Interviewer: Which surface of the target does this binder cover?

Designer: The target is bacterial elongation factor Ts, and the binder covers one of its helices along with nearby loops. The helix exposes leucine and isoleucine side chains among charged ones, while the loops supply a mostly polar rim. Every structure and binding outcome here is a prediction from modeled complexes, with nothing measured.

Interviewer: The target sequence is: MPGIIESYIHTGNTIGVLVEISCQSDWGARTSELKALAKDIAMQVAACPTVKYVKRTDISTDLVRQEKAIEMSREDLSDQPANVKEKIVRQRVEKRLKEMSLYEQPYIRDLNITVEDLVKLHIAKLSENIQVCRFVRFMVGESANPSPPTSGSGVPRKPLPNPPEPLASEEKLE

The starting design, a 64-residue minibinder with three helices, is: MSEYEKKIYRQYRRNIRKVLEQGLLSLEELQEVEDLFKKHPEFRLLYEAFLEVKKEQEKKEKKQ

This is the structural model for those sequences.
Amino acid sequence: MPGIIESYIHTGNTIGVLVEISCQSDWGARTSELKALAKDIAMQVAACPTVKYVKRTDISTDLVRQEKAIEMSREDLSDQPANVKEKIVRQRVEKRLKEMSLYEQPYIRDLNITVEDLVKLHIAKLSENIQVCRFVRFMVGESANPSPPTSGSGVPRKPLPNPPEPLASEEKLE
Amino acid sequence: MSEYEKKIYRQYRRNIRKVLEQGLLSLEELQEVEDLFKKHPEFRLLYEAFLEVKKEQEKKEKKQ
Repeated sequence: MPGIIESYIHTGNTIGVLVEISCQSDWGARTSELKALAKDIAMQVAACPTVKYVKRTDISTDLVRQEKAIEMSREDLSDQPANVKEKIVRQRVEKRLKEMSLYEQPYIRDLNITVEDLVKLHIAKLSENIQVCRFVRFMVGESANPSPPTSGSGVPRKPLPNPPEPLASEEKLE
Repeated sequence: MSEYEKKIYRQYRRNIRKVLEQGLLSLEELQEVEDLFKKHPEFRLLYEAFLEVKKEQEKKEKKQ
């Protein structure tokens, strides 16, 4: 299947993203428009640390059940009637799953549209069946190899700013 | 509209027709993002092309 892989390294070099985008033809894969979209998607992934899936439908039913169990067990709901608690849990789970889905995120360069809308615009523009296939994001300090901090250097939770501001000049192209 | 822009506009109309013909997006899906076309100057030609193709689709439905 034709497509491209694009990368983004955020300023400061603590976040790196790879994204794969597919399309229908080798011509589509070579366009500067698809390459720019892929870079925008990679930057979006870097900006949204809660995003772990491309689409809402990629989230397994097992994960949904796990998120529901977590929200049901929260102590702030222990005093609520069962029907109110279930309604609140449903809303919290839906918000959580939305936050995990790339396609449902507000696009960082125009918060009035979603990433899915941006993809649809490019499908219309290029007449290609464009899909975000997958991504990976590395963040410094999230390794699966735990190293207890013994040096006093501390690893604070270094939350990214709500969106990282890309310094890439792509936003400045007219 | 310059000759260059006219060429791009004609290309966008062909692209949108192809999208609908191939079922990549439905007309309803394109209409859902119509306001995004209007809001962004870089998509203005694409928006005008979509409006023309939408009129063509409506005419075809009335003739049937």

Each variant is compared with the reference, meaning the best design so far. What happens with the binder substitutions V19I and Q22N?

Designer: Predicted affinity is far lower. In the binder's first helix, V19 rests against target I123 and S127, and Q22 hydrogen-bonds to target Q24. The variant has no reliable placement on the target. Isoleucine may crowd its site, or the shorter asparagine may fall short of its partner, but the two effects cannot be separated.

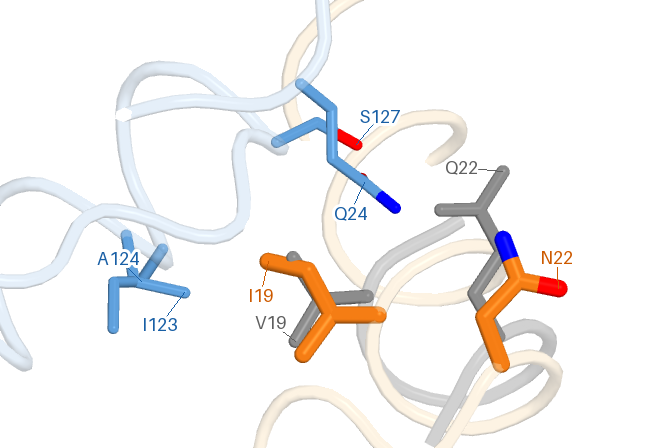
Binder substitutions V19I and Q22N are shown near target Q24, I123 and S127, with old side chains gray, new ones orange and target residues blue. Here and below, any dashes link polar atoms that lie close in one sampled model; the text goes by what most predictions agree on, which may be fewer bonds.

Interviewer: What about L24F with E29L?

Designer: That is a much poorer predicted binder. The binder's loop residue L24 nestles among target Q24, I123, E128 and N129, while E29, in its second helix, only grazes target K120. No dependable complex emerges, so I can only infer that phenylalanine may be too bulky for the leucine's place.

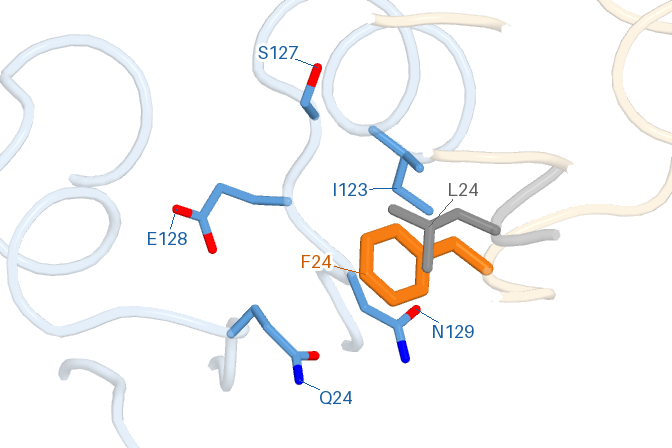
Binder L24F is shown with target Q24, I123, E128 and N129.

Interviewer: And N15I together with L36E?

Designer: The pair is predicted to destabilize the complex greatly. Binder N15 hydrogen-bonds to the backbone of target K125, and binder L36 lies against target I113, D117 and L121. The new contacts are uncertain, but an isoleucine side chain cannot make that bond, and glutamate would bring negative charge close to target D117.

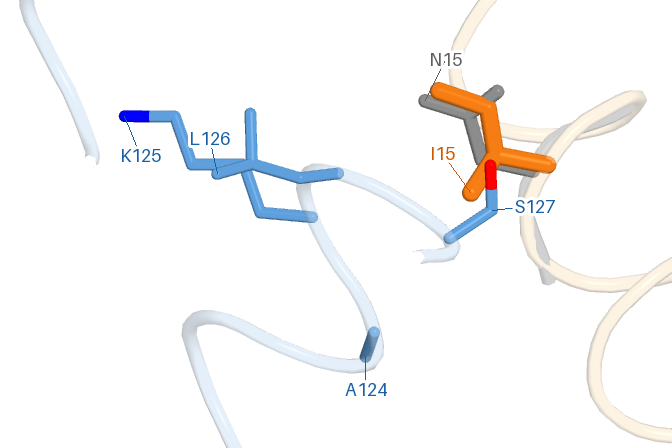
Binder N15I is overlaid on the earlier design's pose beside target K125 and S127.

Interviewer: How does V19I fare when paired with L24I?

Designer: It gives far lower predicted affinity. Binder I19 keeps the valine's contacts and adds target A124, but I24 retains only target N129 from the leucine's surroundings. Binder K18 and H40 also stop packing against target S127 and D110, respectively. Isoleucine branches closer to the backbone than leucine, so shape may matter here as well as hydrophobicity.

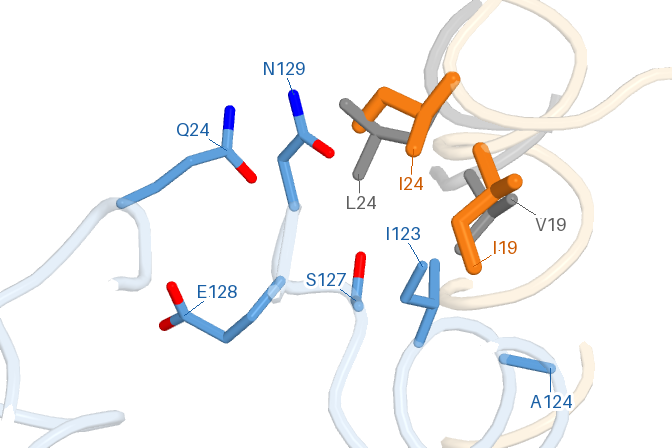
Binder L24I and V19I appear with target I123, A124, S127 and N129.

Interviewer: What do L25F and F37P do?

Designer: They make a far poorer predicted binder. In the reference, loop residue L25 contacts target K120 and I123, and binder F37 meets target L121. The variant cannot be positioned with confidence. Proline removes the aromatic ring and probably disturbs the second helix, which leaves the effect of L25F unclear.

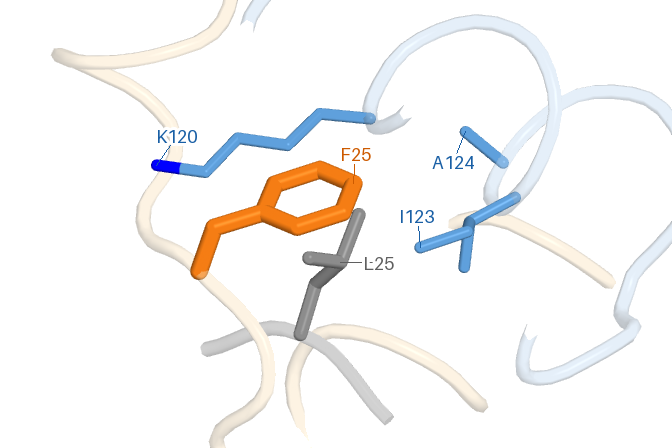
Binder L25F is drawn beside target K120, I123 and A124.

Interviewer: Suppose the substitutions are V19K and E32S.

Designer: Predicted affinity drops sharply, and the binding arrangement is unresolved. Lysine would put a long, charged side chain where binder V19 meets the nonpolar target I123. Serine, meanwhile, cannot keep the salt bridge from binder E32 to target K120. Either could contribute.

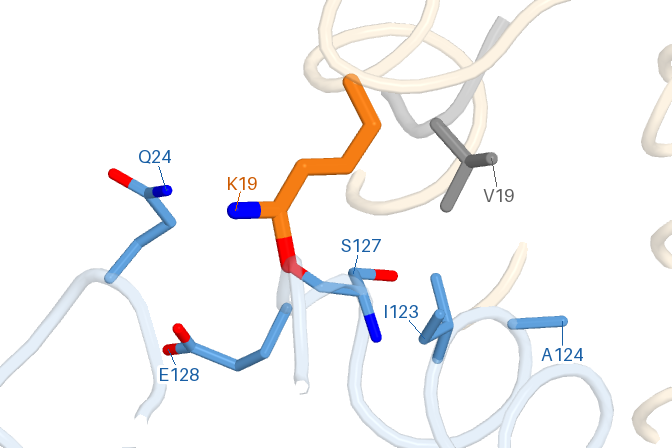
Binder V19K is shown near target I123, A124 and S127.

Interviewer: How about K18L and L24Q?

Designer: This variant is a much poorer predicted binder. Binder K18 normally leans on target S127, and L24 gives target I123 a hydrophobic partner. A polar glutamine may serve that purpose badly, though there is no trustworthy structure of the variant complex to show it.

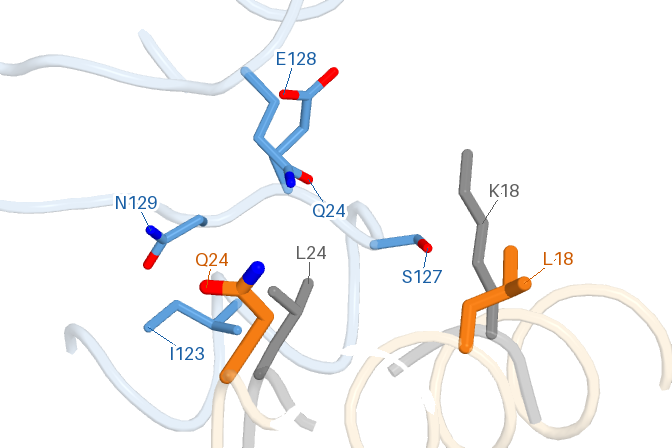
Binder L24Q and K18L appear with target I123, S127, E128 and N129.

Interviewer: What comes of H40Y with Q57H?

Designer: Predicted affinity is higher, and this variant becomes the reference, carrying both substitutions forward. In the binder loop after the second helix, Y40 hydrogen-bonds to target D110, as histidine did, and nearby F43 gains contact with target K125. Binder position 57, in the third helix, has no persistent target contact before or after. Tyrosine may seat the loop more favorably, but its contribution is not isolated.

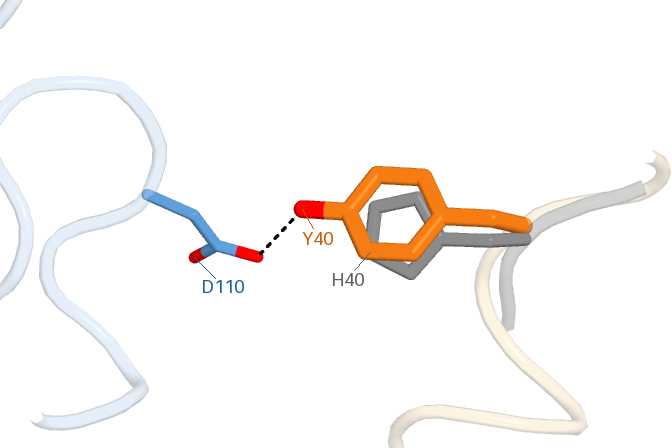
Binder H40Y is shown at target D110, with the old binder laid onto the new pose.

Interviewer: And Y4V with L25D?

Designer: They are predicted to destabilize the complex severely, leaving no well-defined pose. Binder Y4 has no lasting contact with the target, whereas L25 covers target K120 and I123. Aspartate might seem a match for the lysine, but I suspect that losing the leucine's nonpolar surface matters more.

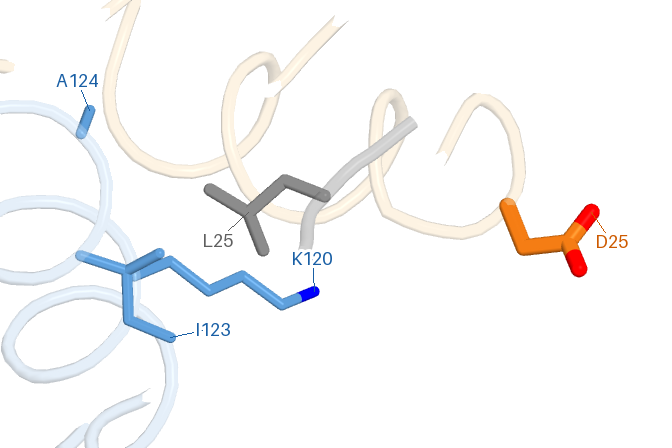
Binder L25D is overlaid on the earlier design's pose near target K120 and I123.

Interviewer: Where do I16Q and F43L lead?

Designer: To a far poorer predicted binder. Binder I16 only brushes target A124, while F43 lies against target L121 and K125. The variant's contacts cannot be read reliably. Leucine may cover less of that surface, or glutamine may upset packing within the binder itself.

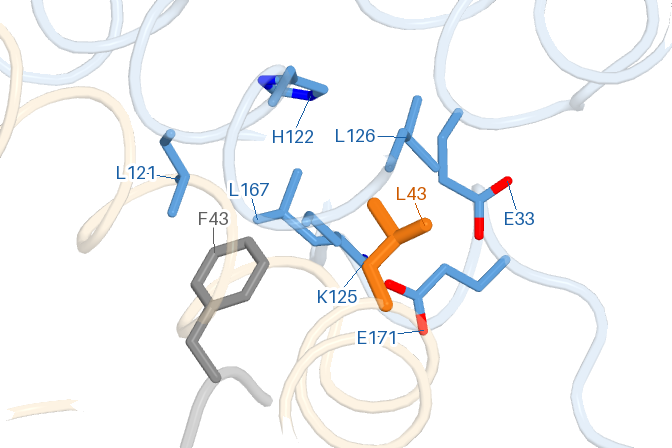
Binder F43L is overlaid on the earlier design's pose near target L121, H122, K125 and L126.

Interviewer: What if V19S is combined with L46S?

Designer: Affinity is predicted to be much lower, with no convincing placement on the target. Binder V19 contacts target I123 and S127, and L46, in the third helix, rests on target K125. Small, polar serines would probably leave both patches poorly covered, including the lysine's hydrocarbon stem.

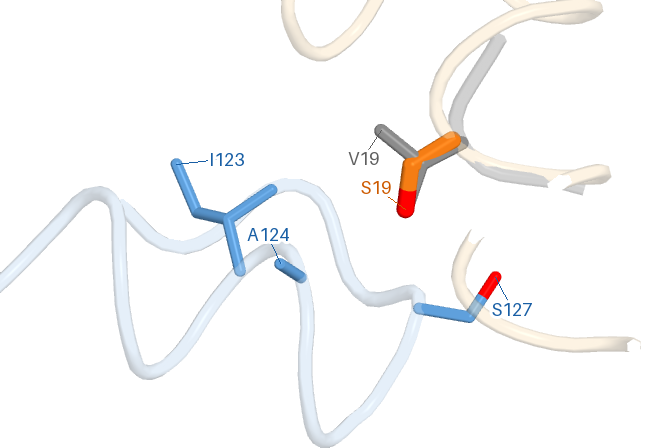
Binder V19S is drawn with target I123, A124 and S127.

Interviewer: How do E34M and D35N compare with the reference?

Designer: They make a far better predicted binder, and both carry forward into the new reference. Neither original residue, in the second helix, touches the target consistently. Afterward M34 just grazes target A124, and N35 still has no steady partner.

The larger changes are in their neighbors. Binder F37 gains target I113 and D117, binder V33 trades target D117 for L121, and binder L36 loses target L121. The salt bridge from binder E32 to target K120 also goes, and in this complex binder E29 pairs with that lysine. Removing two negative charges may let the helix settle differently, though the substituted residues' own contacts do not explain the gain.

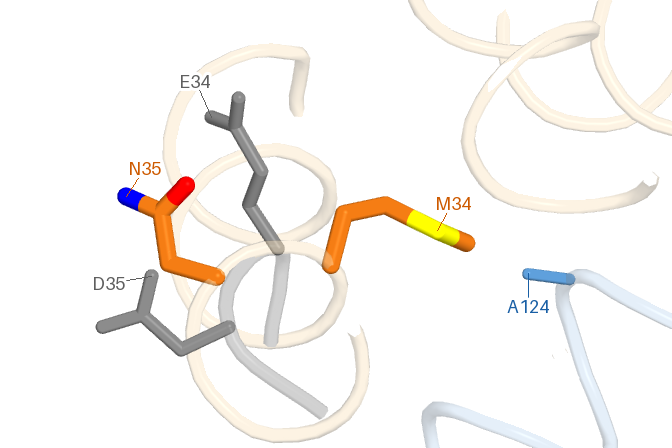
Binder E34M and D35N are shown with target A124.

Interviewer: From there, what do L36E and F37M do?

Designer: Predicted affinity falls a long way. Binder E36 keeps target I113 but loses D117. Binder F37 spans target I113, D117, L118 and L121, whereas methionine reaches only I113 and L121. Also lost are binder Y12's contact with target K125 and binder K39's salt bridge to target D110. Charge repulsion and thinner hydrophobic coverage are both plausible causes.

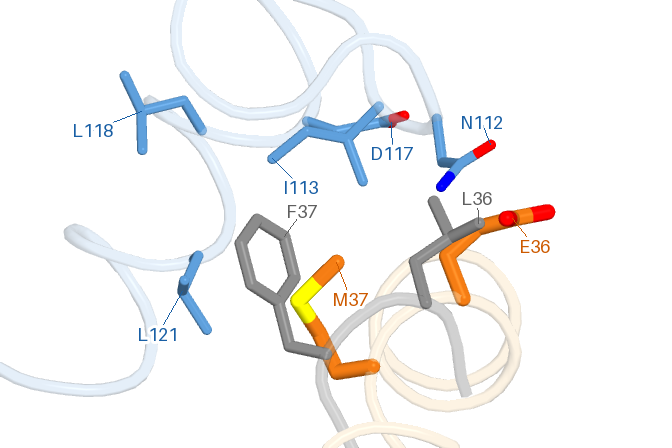
Binder F37M and L36E appear with target I113, D117, L118 and L121.

Interviewer: What about I8K and Y40K?

Designer: Predicted affinity is essentially unchanged, so the reference stays. Binder position 8 makes no regular target contact in either form. At binder position 40, a salt bridge replaces the hydrogen bond to target D110, but binder K39 loses its own bridge there, and F37 loses target D117 and L118. The gain and losses may offset one another.

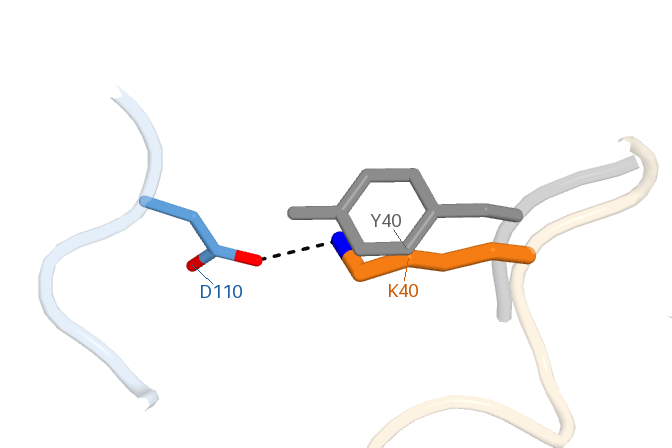
Binder Y40K is drawn beside target D110.

Interviewer: And L36M with L46F?

Designer: That is a poorer predicted binder. Binder M36 keeps target I113 and D117, and F46 adds target A124 to the existing K125 contact. Binder V19, L24 and F43 gain contacts too. None of this explains the decline, and it shows that touching more of the target need not raise predicted affinity.

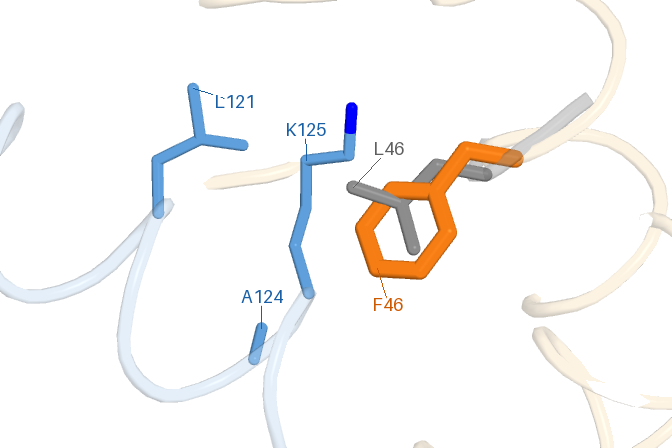
Binder L46F is shown with target L121, A124 and K125.

Interviewer: What is the outcome for K18S and V33N?

Designer: Strong destabilization is predicted, and the variant's position is uncertain. In the reference, binder K18 touches target S127, and V33 sits against target K120 and L121. Asparagine may be costly there because its amide needs hydrogen-bond partners that a nonpolar surface lacks, although shortening K18 could also matter.

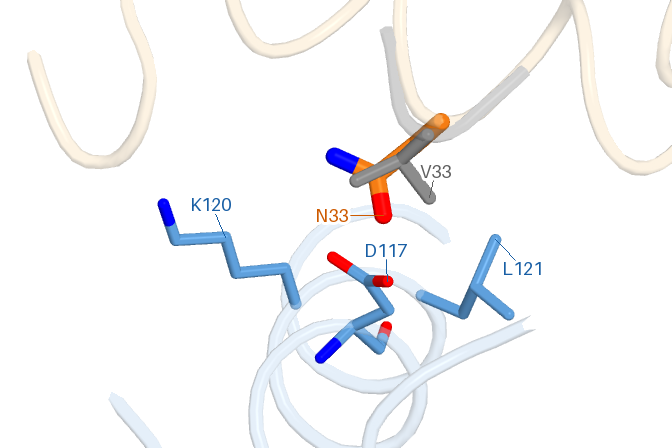
Binder V33N appears near target D117, K120 and L121.

Interviewer: How does the variant with K39V and F43M do?

Designer: It is about as good a predicted binder as the reference, which stays in place. Valine gives up binder K39's salt bridge to target D110, while M43 preserves the contact with target L121. This suggests that the bridge is dispensable and methionine can stand in for the ring, unless opposing effects cancel.

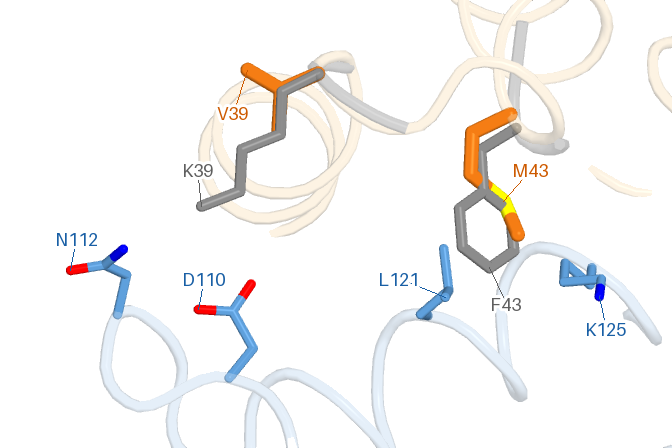
Binder F43M and K39V are shown with target D110, N112, L121 and K125.

Interviewer: What happens when N15I accompanies F43H?

Designer: Predicted affinity is lower. Binder N15 hydrogen-bonds to target S127 and the K125 backbone in this reference, and isoleucine touches both residues without those bonds. Binder H43 still meets target L121. Elsewhere binder V19 and L24 gain contacts, while Y12 loses target K125. Missing hydrogen bonds would fit both N15I variants, though neither tests that substitution alone.

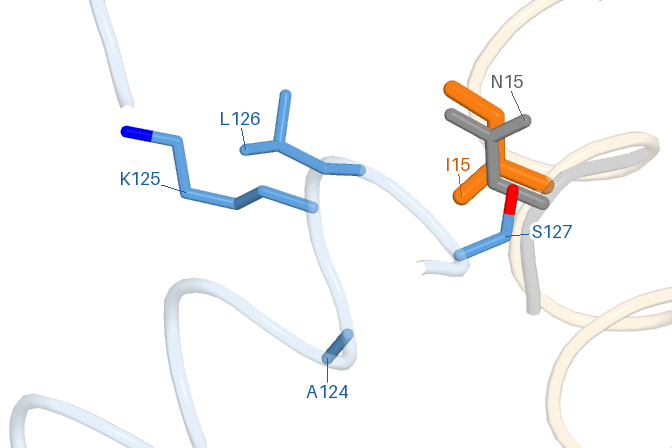
Binder N15I is drawn with target A124, K125, L126 and S127.

Interviewer: And L24I combined with L46F?

Designer: Together they are predicted to destabilize the complex. Binder I24 holds target I123 and N129 but loses E128, while F46 extends from target K125 to L121 and A124. Each substitution also appears in another poorer predicted binder, so leucine's shape may suit both sites better.

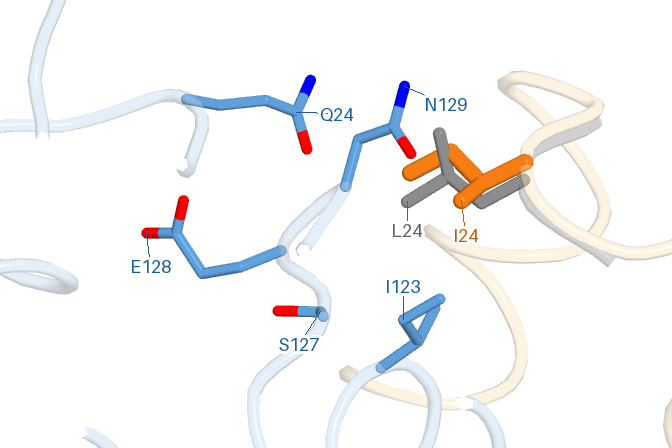
Binder L24I appears with target I123, E128 and N129.

Interviewer: Which design is best overall?

Designer: The one carrying E34M, D35N, H40Y and Q57H. It is a far better predicted binder than the start, and its interface is modeled with confidence.

Its sequence is: MSEYEKKIYRQYRRNIRKVLEQGLLSLEELQEVMNLFKKYPEFRLLYEAFLEVKKEHEKKEKKQ

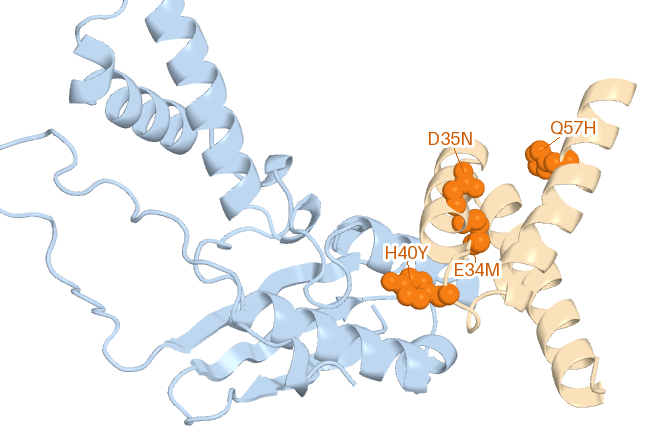
The whole final complex is shown with the target pale blue, the binder pale orange and the side chains that differ from the start as orange spheres.

Interviewer: So what does this target want from a binder?

Designer: The predictions favor well-fitted hydrophobic side chains along the target helix. That means a compact valine at binder position 19 and leucines at 24 and 25 around target I123. It also means binder V33, L36 and aromatic F37 over the stretch from target I113 to L121, phenylalanine or methionine at 43 against target L121, and leucine at 46 against target K125.

At the rim they favor polar partners: binder N15 for target S127 and the K125 backbone, binder Q22 for target Q24, an acidic side chain near target K120, and tyrosine or lysine at 40 for target D110. They also favor neutral M34 and N35 over the binder's original acidic pair, despite little direct contact.

Because the substitutions come in pairs, advice on any single position is an inference. Still, the predictions argue against polar or charged residues at binder positions 19, 24, 25, 33 and 36, proline in the second helix, and loss of the amide at 15. Even nonpolar replacements that add bulk or move a branch at 19, 24 or 46 go with lower predicted affinity.